# Editing a nanobody against PduA

The target is the propanediol utilization protein PduA, a shell protein of the compartment in which some bacteria break down propanediol. The binding site spans the face of a beta sheet, its adjoining loops and nearby helices, mixing hydrophobic patches with charged side chains.

Target sequence: MSDVSELRGSALGFVETQGKTAATLAADAMVKAANVRLVTMQQPGGGIITVIVRGDVGAVKAAVDAGEAAAKVVGKVRSAHVIPRPHDDVEDLLERPPVR

Starting nanobody (VHH) sequence: EVQLVESGGGVVQPGGSLRLSCAASGFTLSEYAMYWYRQAAGIERELIAYIFGETFTLYVDSVKGRFTISRDNSENTMYLQMNSLRAEDTGLYYCARDESPLNSDDTEPPYELHWGQGTLVTVSS

A model of the two together, with the target as the first chain:
């Protein structure tokens, strides 16, 4: 598995929820629905938790849809978005995965 | 037509603050990822802040904790609050927009951003 060389340039999927329970269910649903990798879960404040995944754009779109649907069952989804191809300058700023 | 107009630049002493504005027209700002870049003399433009969604932001390390990107969707305007300014923050500051909106199917966008004209920030030492 060579995620190291291919993680850069893949789509970025984003589901932002109110509350940890909704975020946990979103993350679980996202990784089960499509071939995506959970990159991180950010907590910008105010009880908001943001789940971020990467993969092919089709997979990420499917994952975001599934995550949003799952989170809505138990809580509130504040936003859900897909960036099909992040700019290289943005990639330089994103959290780097472990390289091995 | 797509337009981005920066304002709020000026001359400020080290340690001072400025708030830059990026007024957008011809598109809905919240539908796109948005950028702030800066350019010092003789150097390539540097991405310093990035925003999309309601709360997702990224910053270059040299401005973390000092600069805050935000936006007001009702005014279709993005902001950069700059605190604790230093001489090395001097430069021309640009806002920019992604070529494609959020949630598009476009997987190979050219690295062609839509740029504003820039606003000059001078931090005198």
């Amino acid at each position: 598995m060579s995620d190291v060389s291919e993680l850069r340039g893949s789509a970025l999927g984003f589901v932002e929820t109110q509350g940890k329970t909704a975020a946990t269910l979103a993350a679980d649903a996202m990784v089960k629905a499509a071939n995506v990798r959970l990159v991180t879960m950010q907590q910008p404040g105010g009880g908001i938790i943001t789940v971020i995944v990467r993969g092919d754009v089709g997979a990420v779109k499917a994952a975001v849809d599934a995550g949003e649907a799952a989170a809505k069952v138990v809580g509130k989804v504040r936003s859900a978005h897909v960036i099909p191809r992040p700019h290289d300058d943005v990639e330089d700023l994103l959290e780097r995965p472990p390289v091995r | 037509e797509v337009q981005l107009v920066e304002s709020g630049g000026g001359v400020v002493q080290p340690g001072g603050s400025l708030r830059l504005s990026c007024a957008a027209s011809g598109f809905t700002l919240s539908e796109y990822a948005m950028y702030w870049y800066r350019q010092a003399a003789g150097i390539e433009r540097e991405l310093i802040a990035y925003i999309f969604g309601e709360t997702f932001t990224l910053y270059v390390d040299s401005v973390k904790g000092r600069f805050t990107i935000s936006r007001d969707n009702s005014e279709n305007t993005m902001y950069l609050q700059m605190n604790s300014l230093r001489a090395e923050d001097t430069g021309l500051y640009y806002c920019a927009r992604d070529e494609s909106p959020l949630n598009s199917d476009d997987t190979e966008p050219p690295y062609e951003l839509h740029w504003g004209q820039g606003t000059l920030v001078t931090v005198s030492s």

All structures and binding outcomes here are computed, not measured in a laboratory. Residues are numbered sequentially along each chain, not by an antibody scheme, and CDR1, CDR2 and CDR3 are the binder's variable loops. Each round edits the running best, which is initially the starting nanobody.

## Round 1: Tyr111His + Leu113Asn

Both edits fall in CDR3. Binder Tyr111 lies against target Asp88 and hydrogen-bonds to it, while binder Leu113 rests on target His87.

Our calculations indicate that the pair disfavors complex formation, so the starting design is kept. Neither new residue holds a steady contact with the target. The smaller side chains probably fall short of their partners, though the loss cannot be assigned to either edit.

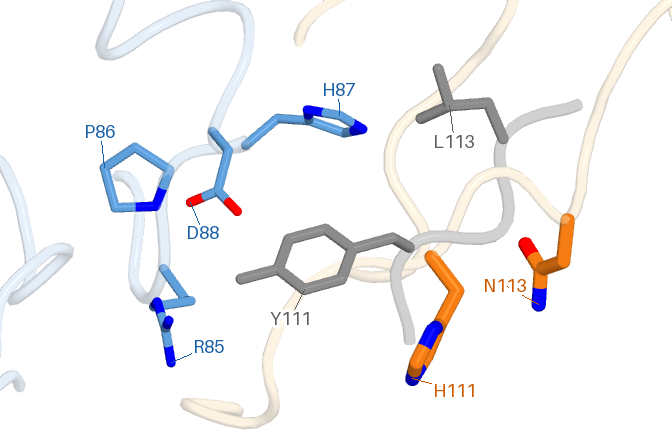
Tyr111His + Leu113Asn near target His87 and Asp88, with old side chains in gray, new ones in orange and target residues in blue. Dashes in these pictures mark polar contacts in a single prediction; only those that persist from model to model count as bonds in the text.

## Round 2: Phe56Met

In CDR2, the ring of binder Phe56 lies on the target's sheet, against Phe14, Gln42 and Ile52.

The predicted effect of Phe56Met is to improve binding, and the variant becomes the running best. Met56 touches target Glu16, Gln42, Pro44 and Thr50. Binder residues 54 and 56 gain backbone hydrogen bonds to target Glu16, and binder Asn103 settles against target His81. A flexible hydrophobic chain may let the loop sit closer than a rigid ring allows.

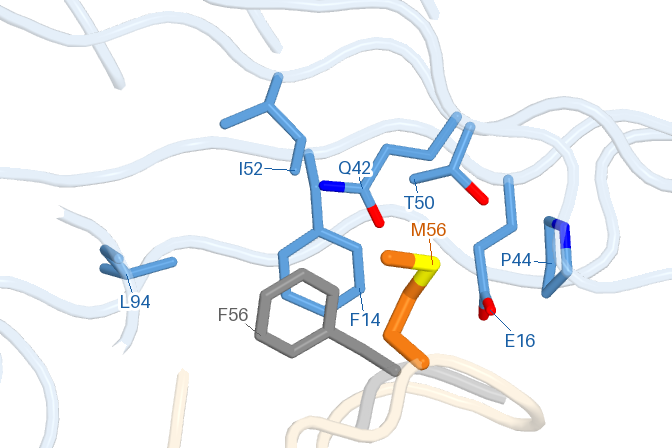
Phe56Met among target Phe14, Glu16, Gln42, Pro44, Thr50 and Ile52.

## Round 3: Asp106Leu + Leu113Ile

In CDR3, binder Asp106 only grazes target Pro84 and Arg85, and binder Leu113 leans on target His87.

In silico, affinity declines sharply relative to the running best, and both edits are dropped. The variant cannot be placed reliably on the target, so no contacts explain the result. Exposing a hydrophobic residue at 106 or adding a branch near the backbone at 113 could unsettle the loop.

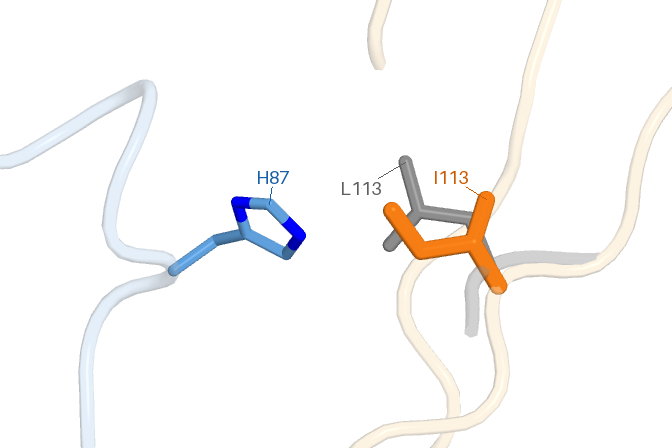
Leu113Ile beside target His87.

## Round 4: Thr55Arg

Binder Thr55, in CDR2, hydrogen-bonds to target Glu16 through both backbone and side chain, and touches target Pro44 and Ile48.

The computed effect of Thr55Arg on binding is essentially null, and the running best is unchanged. Arginine keeps the backbone bond and the packing but loses the side-chain bond, while binder Thr107 gains contact with target Pro84. The new charge forms no salt bridge with Glu16, which may be why it adds little here.

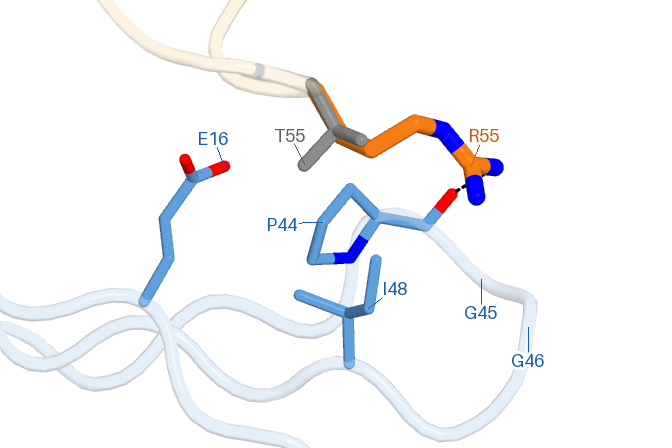
Thr55Arg with target Glu16, Pro44 and Ile48.

## Round 5: Leu102Ile + Pro110Ser

Consider this pair in CDR3, where binder Leu102 fits against target His81 and Ile83, and binder Pro110 against target His87.

Predicted affinity is greatly lowered, and the pair is discarded. Ile102 retains only His81, and Ser110 has no stable contact. Binder Asn103 loses its backbone hydrogen bond to target Lys61, although binder Tyr111 picks up target Arg85 and His87. Poorer hydrophobic packing and the loss of proline's stiffness may both contribute.

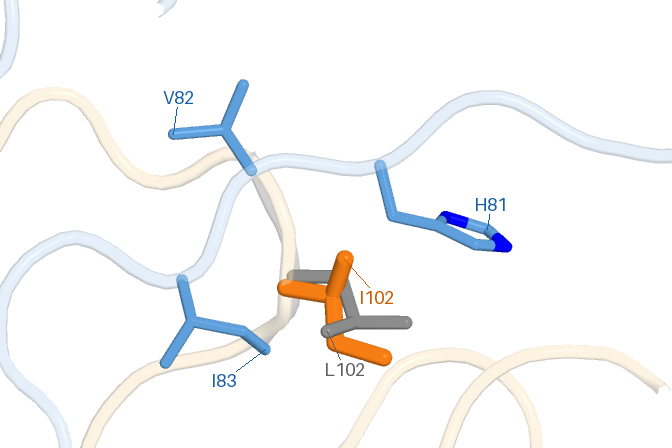
Leu102Ile beside target His81, Val82 and Ile83.

## Round 6: Phe52Ala + Asn103Asp

Binder Phe52, in CDR2, touches target Phe14 and Ile83. Binder Asn103, in CDR3, lies against target His81 and hydrogen-bonds to it, to Lys61 and to the backbone of Val82.

If these edits are introduced, binding is predicted to improve, so both are carried forward. Ala52 touches only Phe14. Asp103 keeps the His81 and Val82 interactions but loses the bond to Lys61, and binder Glu54 now sits near the like-charged target Glu16. These contacts do not explain the gain. Relief of crowding at 52 is plausible, as is attraction between aspartate and the nearby lysine, but neither edit is isolated.

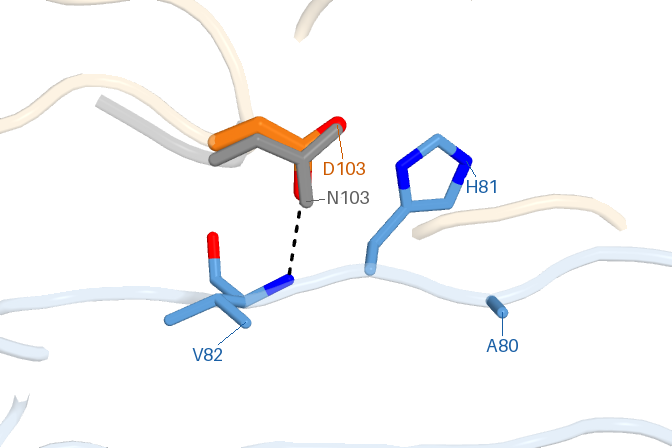
Asn103Asp alongside target Ala80, His81 and Val82.

## Round 7: Ala52Leu + Thr107Pro

Binder Ala52 meets target Phe14, and binder Thr107, in CDR3, rests on Val57 in a target helix.

Our calculations indicate that the pair strongly disfavors complex formation, and it is not kept. Leu52 reaches both Phe14 and Ile83 of the target, as phenylalanine did, while Pro107 only skims Val57, Pro84 and Arg85. Proline may distort CDR3, or bulk at 52 may crowd the sheet. An added contact does not guarantee a better design.

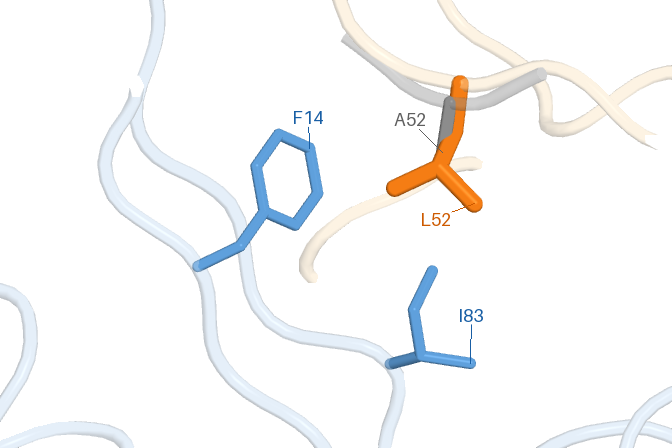
Ala52Leu with target Phe14 and Ile83.

## Round 8: Ser104Asn + Pro110Ile

Within CDR3, binder Ser104 brushes target Lys61 and Pro84, and binder Pro110 sits against target Arg85 and His87.

The modelled variant does essentially nothing to binding, so the running best stands. Ile110 makes only glancing contact with His87, but Asn104 rests on Pro84 and binder Thr107 gains a backbone hydrogen bond to Arg85. These gains and losses may cancel.

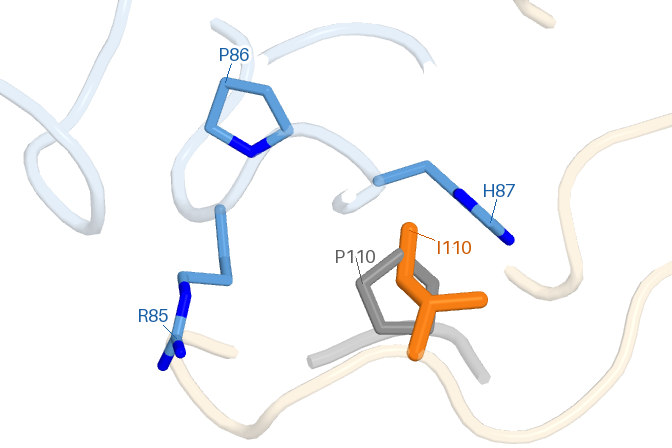
Pro110Ile near target Arg85, Pro86 and His87.

## Round 9: Tyr35Pro

Binder Tyr35, in CDR1, lays its side chain against target His87 and Val90.

In silico, the variant's affinity declines, and tyrosine stays. Pro35 has no lasting contact with the target, and a new contact between binder Tyr50 and target Ile83 does not compensate. Losing the aromatic surface is the likely cause, and proline may also disturb the local backbone.

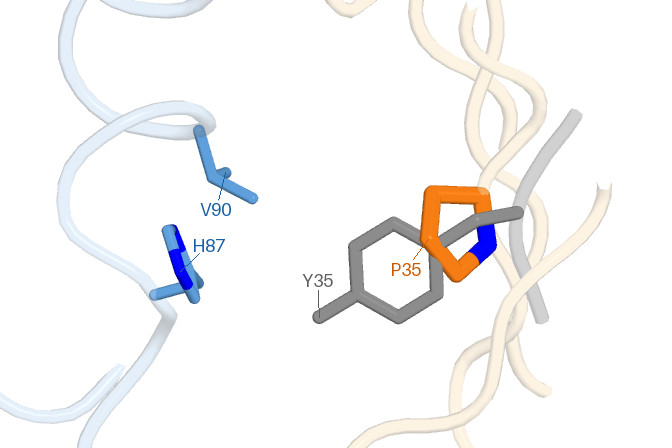
Tyr35Pro with target His87 and Val90.

## Round 10: Tyr59Trp + Asp103Val

Binder Tyr59, in CDR2, scarcely reaches target Leu93. Binder Asp103 hydrogen-bonds to target His81 and to the backbone of Val82.

The predicted effect on binding is unfavorable, and neither edit is retained. Trp59 remains peripheral, and Val103 loses its hold on the target, although binder Tyr50 again gains target Ile83. Valine's side chain cannot hydrogen-bond, making position 103 the likelier source of the loss, though the pair does not prove it.

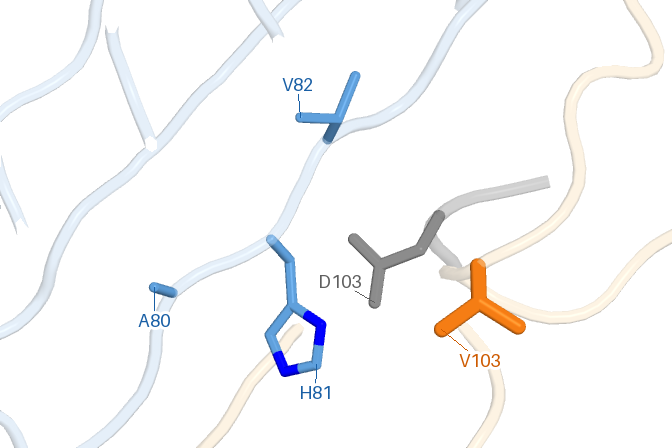
Asp103Val beside target Ala80, His81 and Val82.

## Round 11: Leu102Ile

Consider Leu102Ile alone. The binder's leucine spans target His81 and Ile83, and isoleucine has the same atoms with the branch nearer the backbone.

Predicted affinity is lowered, so leucine remains. As in round 5, Ile102 keeps His81 and loses Ile83. With the edit isolated, the result suggests that this patch needs leucine's shape as well as its hydrophobicity.

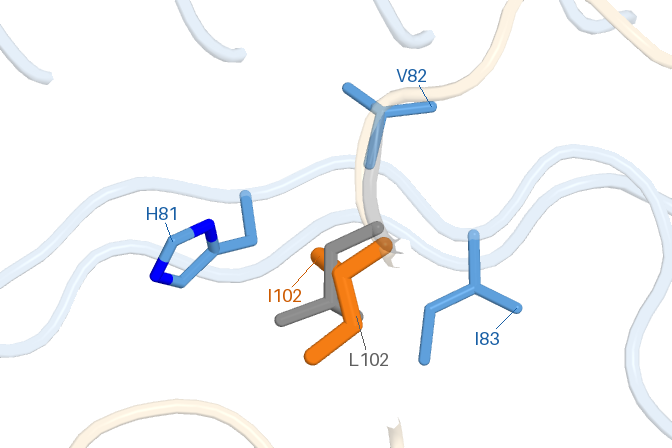
Leu102Ile with target His81, Val82 and Ile83.

## Round 12: Thr55Arg + Tyr111His

Binder Thr55 hydrogen-bonds to target Glu16 and touches Pro44. Binder Tyr111, which began against target Asp88, now only grazes Arg85 and His87.

If both edits are introduced, binding is expected to improve, and this variant becomes the running best. Arg55 keeps the backbone bond to Glu16 and the Pro44 contact, and adds target Ile48. His111 makes no steady contact, and binder Glu54 is no longer close to the negative charge of Glu16. Better packing and less repulsion could explain the gain, but neither edit can take sole credit. Both appeared earlier without benefit, which suggests that their value depends on the surrounding sequence.

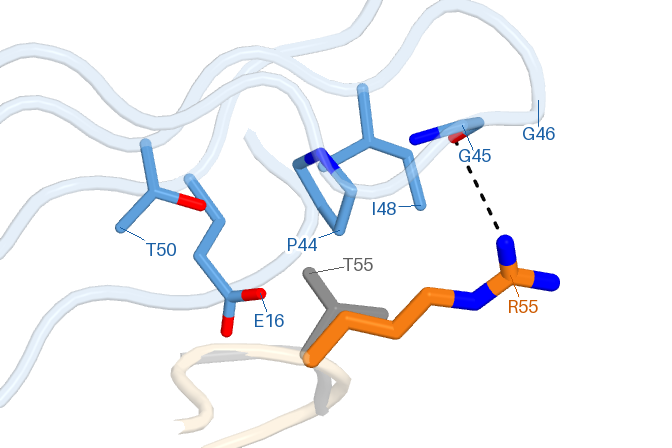
Thr55Arg among target Glu16, Pro44, Ile48 and Thr50.

## Round 13: Leu58Ser

Binder Leu58, in CDR2, nestles against Leu93 and Leu94 on a target helix.

Our calculations indicate that Leu58Ser strongly disfavors complex formation, and it is rejected. No dependable bound arrangement emerges, so the new contacts are unknown. A small polar serine would presumably leave the target's leucines poorly covered.

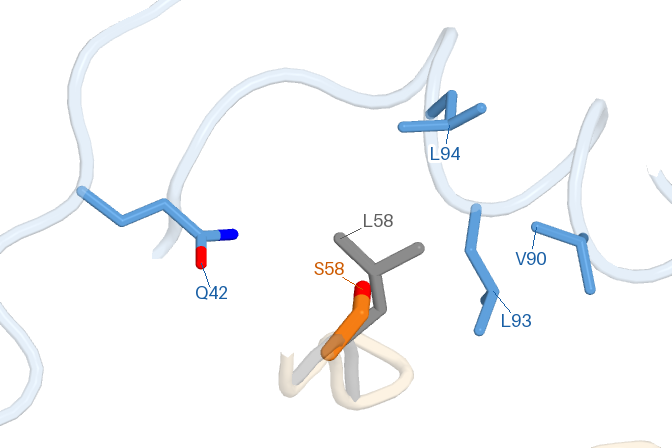
Leu58Ser laid onto the earlier design's pose, with target Gln42, Val90, Leu93 and Leu94.

## Round 14: Tyr59Phe + Thr107Gln

Binder Tyr59 lies at the fringe of target Leu93, and binder Thr107 touches target Val57.

The pair is predicted to do essentially nothing to binding and is not carried forward. Phe59 still only brushes Leu93, and Gln107 preserves the Val57 contact. The hydroxyl at 59 appears dispensable, and position 107 seems to accept a longer polar chain.

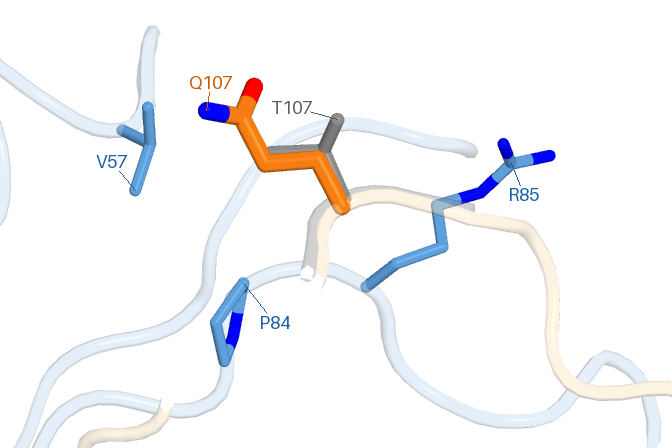
Thr107Gln near target Val57, Pro84 and Arg85.

## Round 15: Asp103His

Binder Asp103 pairs backbone to backbone with target Val82, while its side chain hydrogen-bonds to that residue's backbone and to target His81.

In silico, affinity falls far below that of the running best, so aspartate stays. His103 retains only a faint contact with His81. Asparagine and aspartate both support the hydrogen bonds here, whereas valine and histidine do not, suggesting a need for a side chain that is both compact and polar.

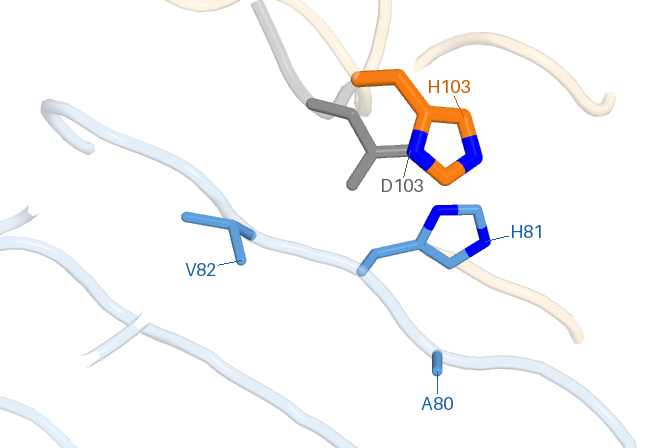
Asp103His with target Ala80, His81 and Val82.

## Round 16: Glu54Asp + Asp105Trp

Both residues form salt bridges, binder Glu54 in CDR2 with target Arg78 and binder Asp105 in CDR3 with target Lys61.

The computed effect on binding is about null, leaving the running best in place. Asp54 keeps its bridge and adds a backbone hydrogen bond to target Ser79. Trp105 trades its bridge for packing against target Val57, Gly58 and Lys61, and binder Asp103 and Ser104 gain backbone bonds to Lys61. However, binder Arg55 approaches the like-charged Arg78, and binder Leu102 loses target Ile83, which may offset the gains.

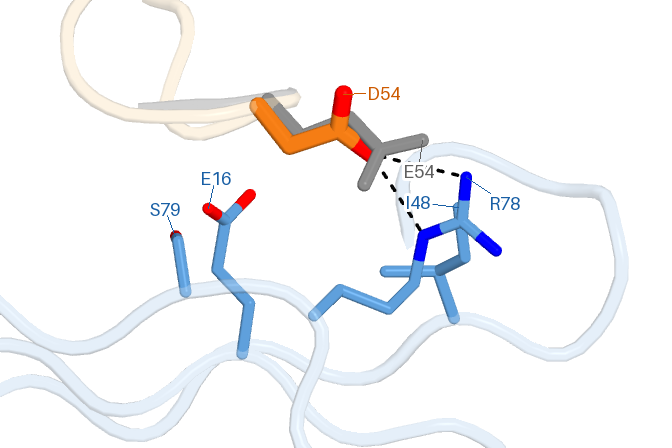
Glu54Asp among target Glu16, Ile48, Arg78 and Ser79.

## Round 17: Tyr50Leu + Leu58Gly

Consider these CDR2 positions facing a target helix. Binder Tyr50 covers target Val90, and binder Leu58 meets target Leu93 and Leu94.

Modelled affinity is greatly lowered, and the edits are discarded. Leu50 touches Val90 and Leu93, but Gly58 hardly reaches the helix. Binder Tyr35 also loses target His87, and binder Val60 loses Leu93. In light of round 13, removing Leu58 is a likely cause, although Tyr50Leu may contribute.

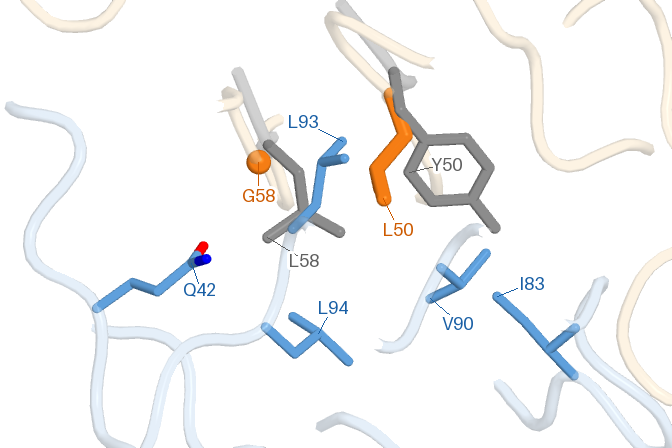
Tyr50Leu + Leu58Gly with target Ile83, Val90, Leu93 and Leu94.

## Round 18: Tyr50Glu

This edit puts an acidic side chain in place of binder Tyr50, which rests on target Val90.

If Tyr50Glu is introduced, binding is predicted to weaken greatly, so tyrosine is retained. The variant's position on the target is too uncertain for contacts to be read. Burying a charge against valine, with the acidic target Asp89 nearby, would probably be costly.

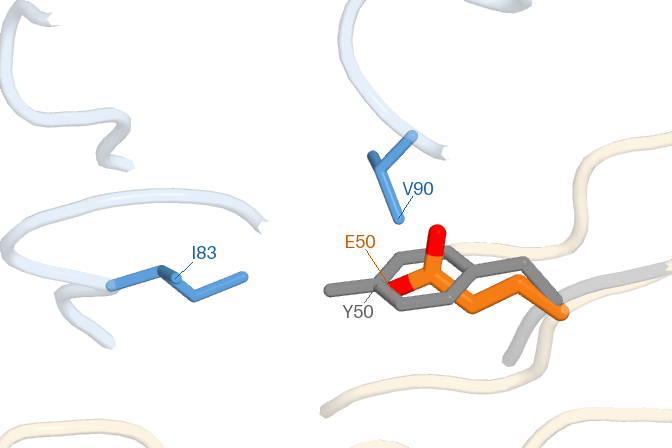
Tyr50Glu laid onto the earlier design's pose, with target Ile83 and Val90.

## The final design

The best design overall comes from round 12 and carries Phe52Ala + Thr55Arg + Phe56Met + Asn103Asp + Tyr111His. Its predicted binding is far better than that of the starting nanobody, and its interface is modelled with confidence.

Final sequence: EVQLVESGGGVVQPGGSLRLSCAASGFTLSEYAMYWYRQAAGIERELIAYIAGERMTLYVDSVKGRFTISRDNSENTMYLQMNSLRAEDTGLYYCARDESPLDSDDTEPPHELHWGQGTLVTVSS

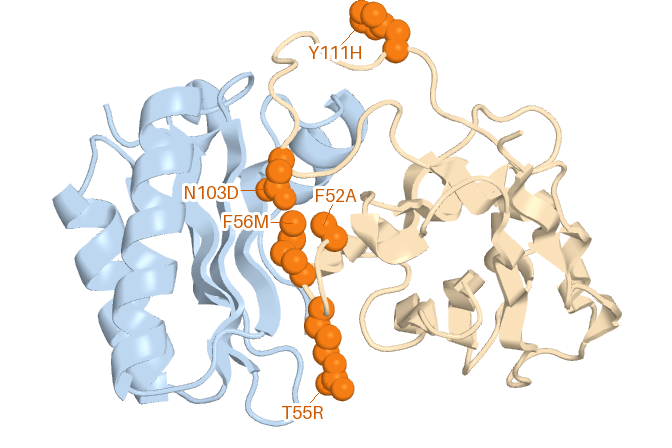
The whole final complex, with the target in pale blue, the binder in pale orange and side chains that differ from the start as orange spheres.

## What PduA wants from a binder

The predictions favor hydrophobic cover for the target helix bearing Val90, Leu93 and Leu94, supplied by binder Leu58 and the aromatic Tyr35 and Tyr50. The binder's framework residues Tyr37, Leu47 and Val60 also meet this helix, though no edit tests them.

Along the target strand from His81 to Ile83, they favor leucine at binder position 102 and a compact hydrogen-bonding residue, aspartate or asparagine, at 103. Across the sheet, they favor flexible methionine at binder position 56, which ends up against target Phe14, Thr50 and Ile52 while the CDR2 backbone bonds to Glu16. Binder Ala52, Asp103, Arg55 and His111 improve on the starting residues only as members of pairs. Binder positions 54, 59, 104 and 105 appear more tolerant, again judging from paired edits.

The changes to avoid, by these predictions, are a tiny or polar residue at binder position 58, a negative charge at 50, proline at 35, isoleucine at 102, and histidine or probably valine at 103.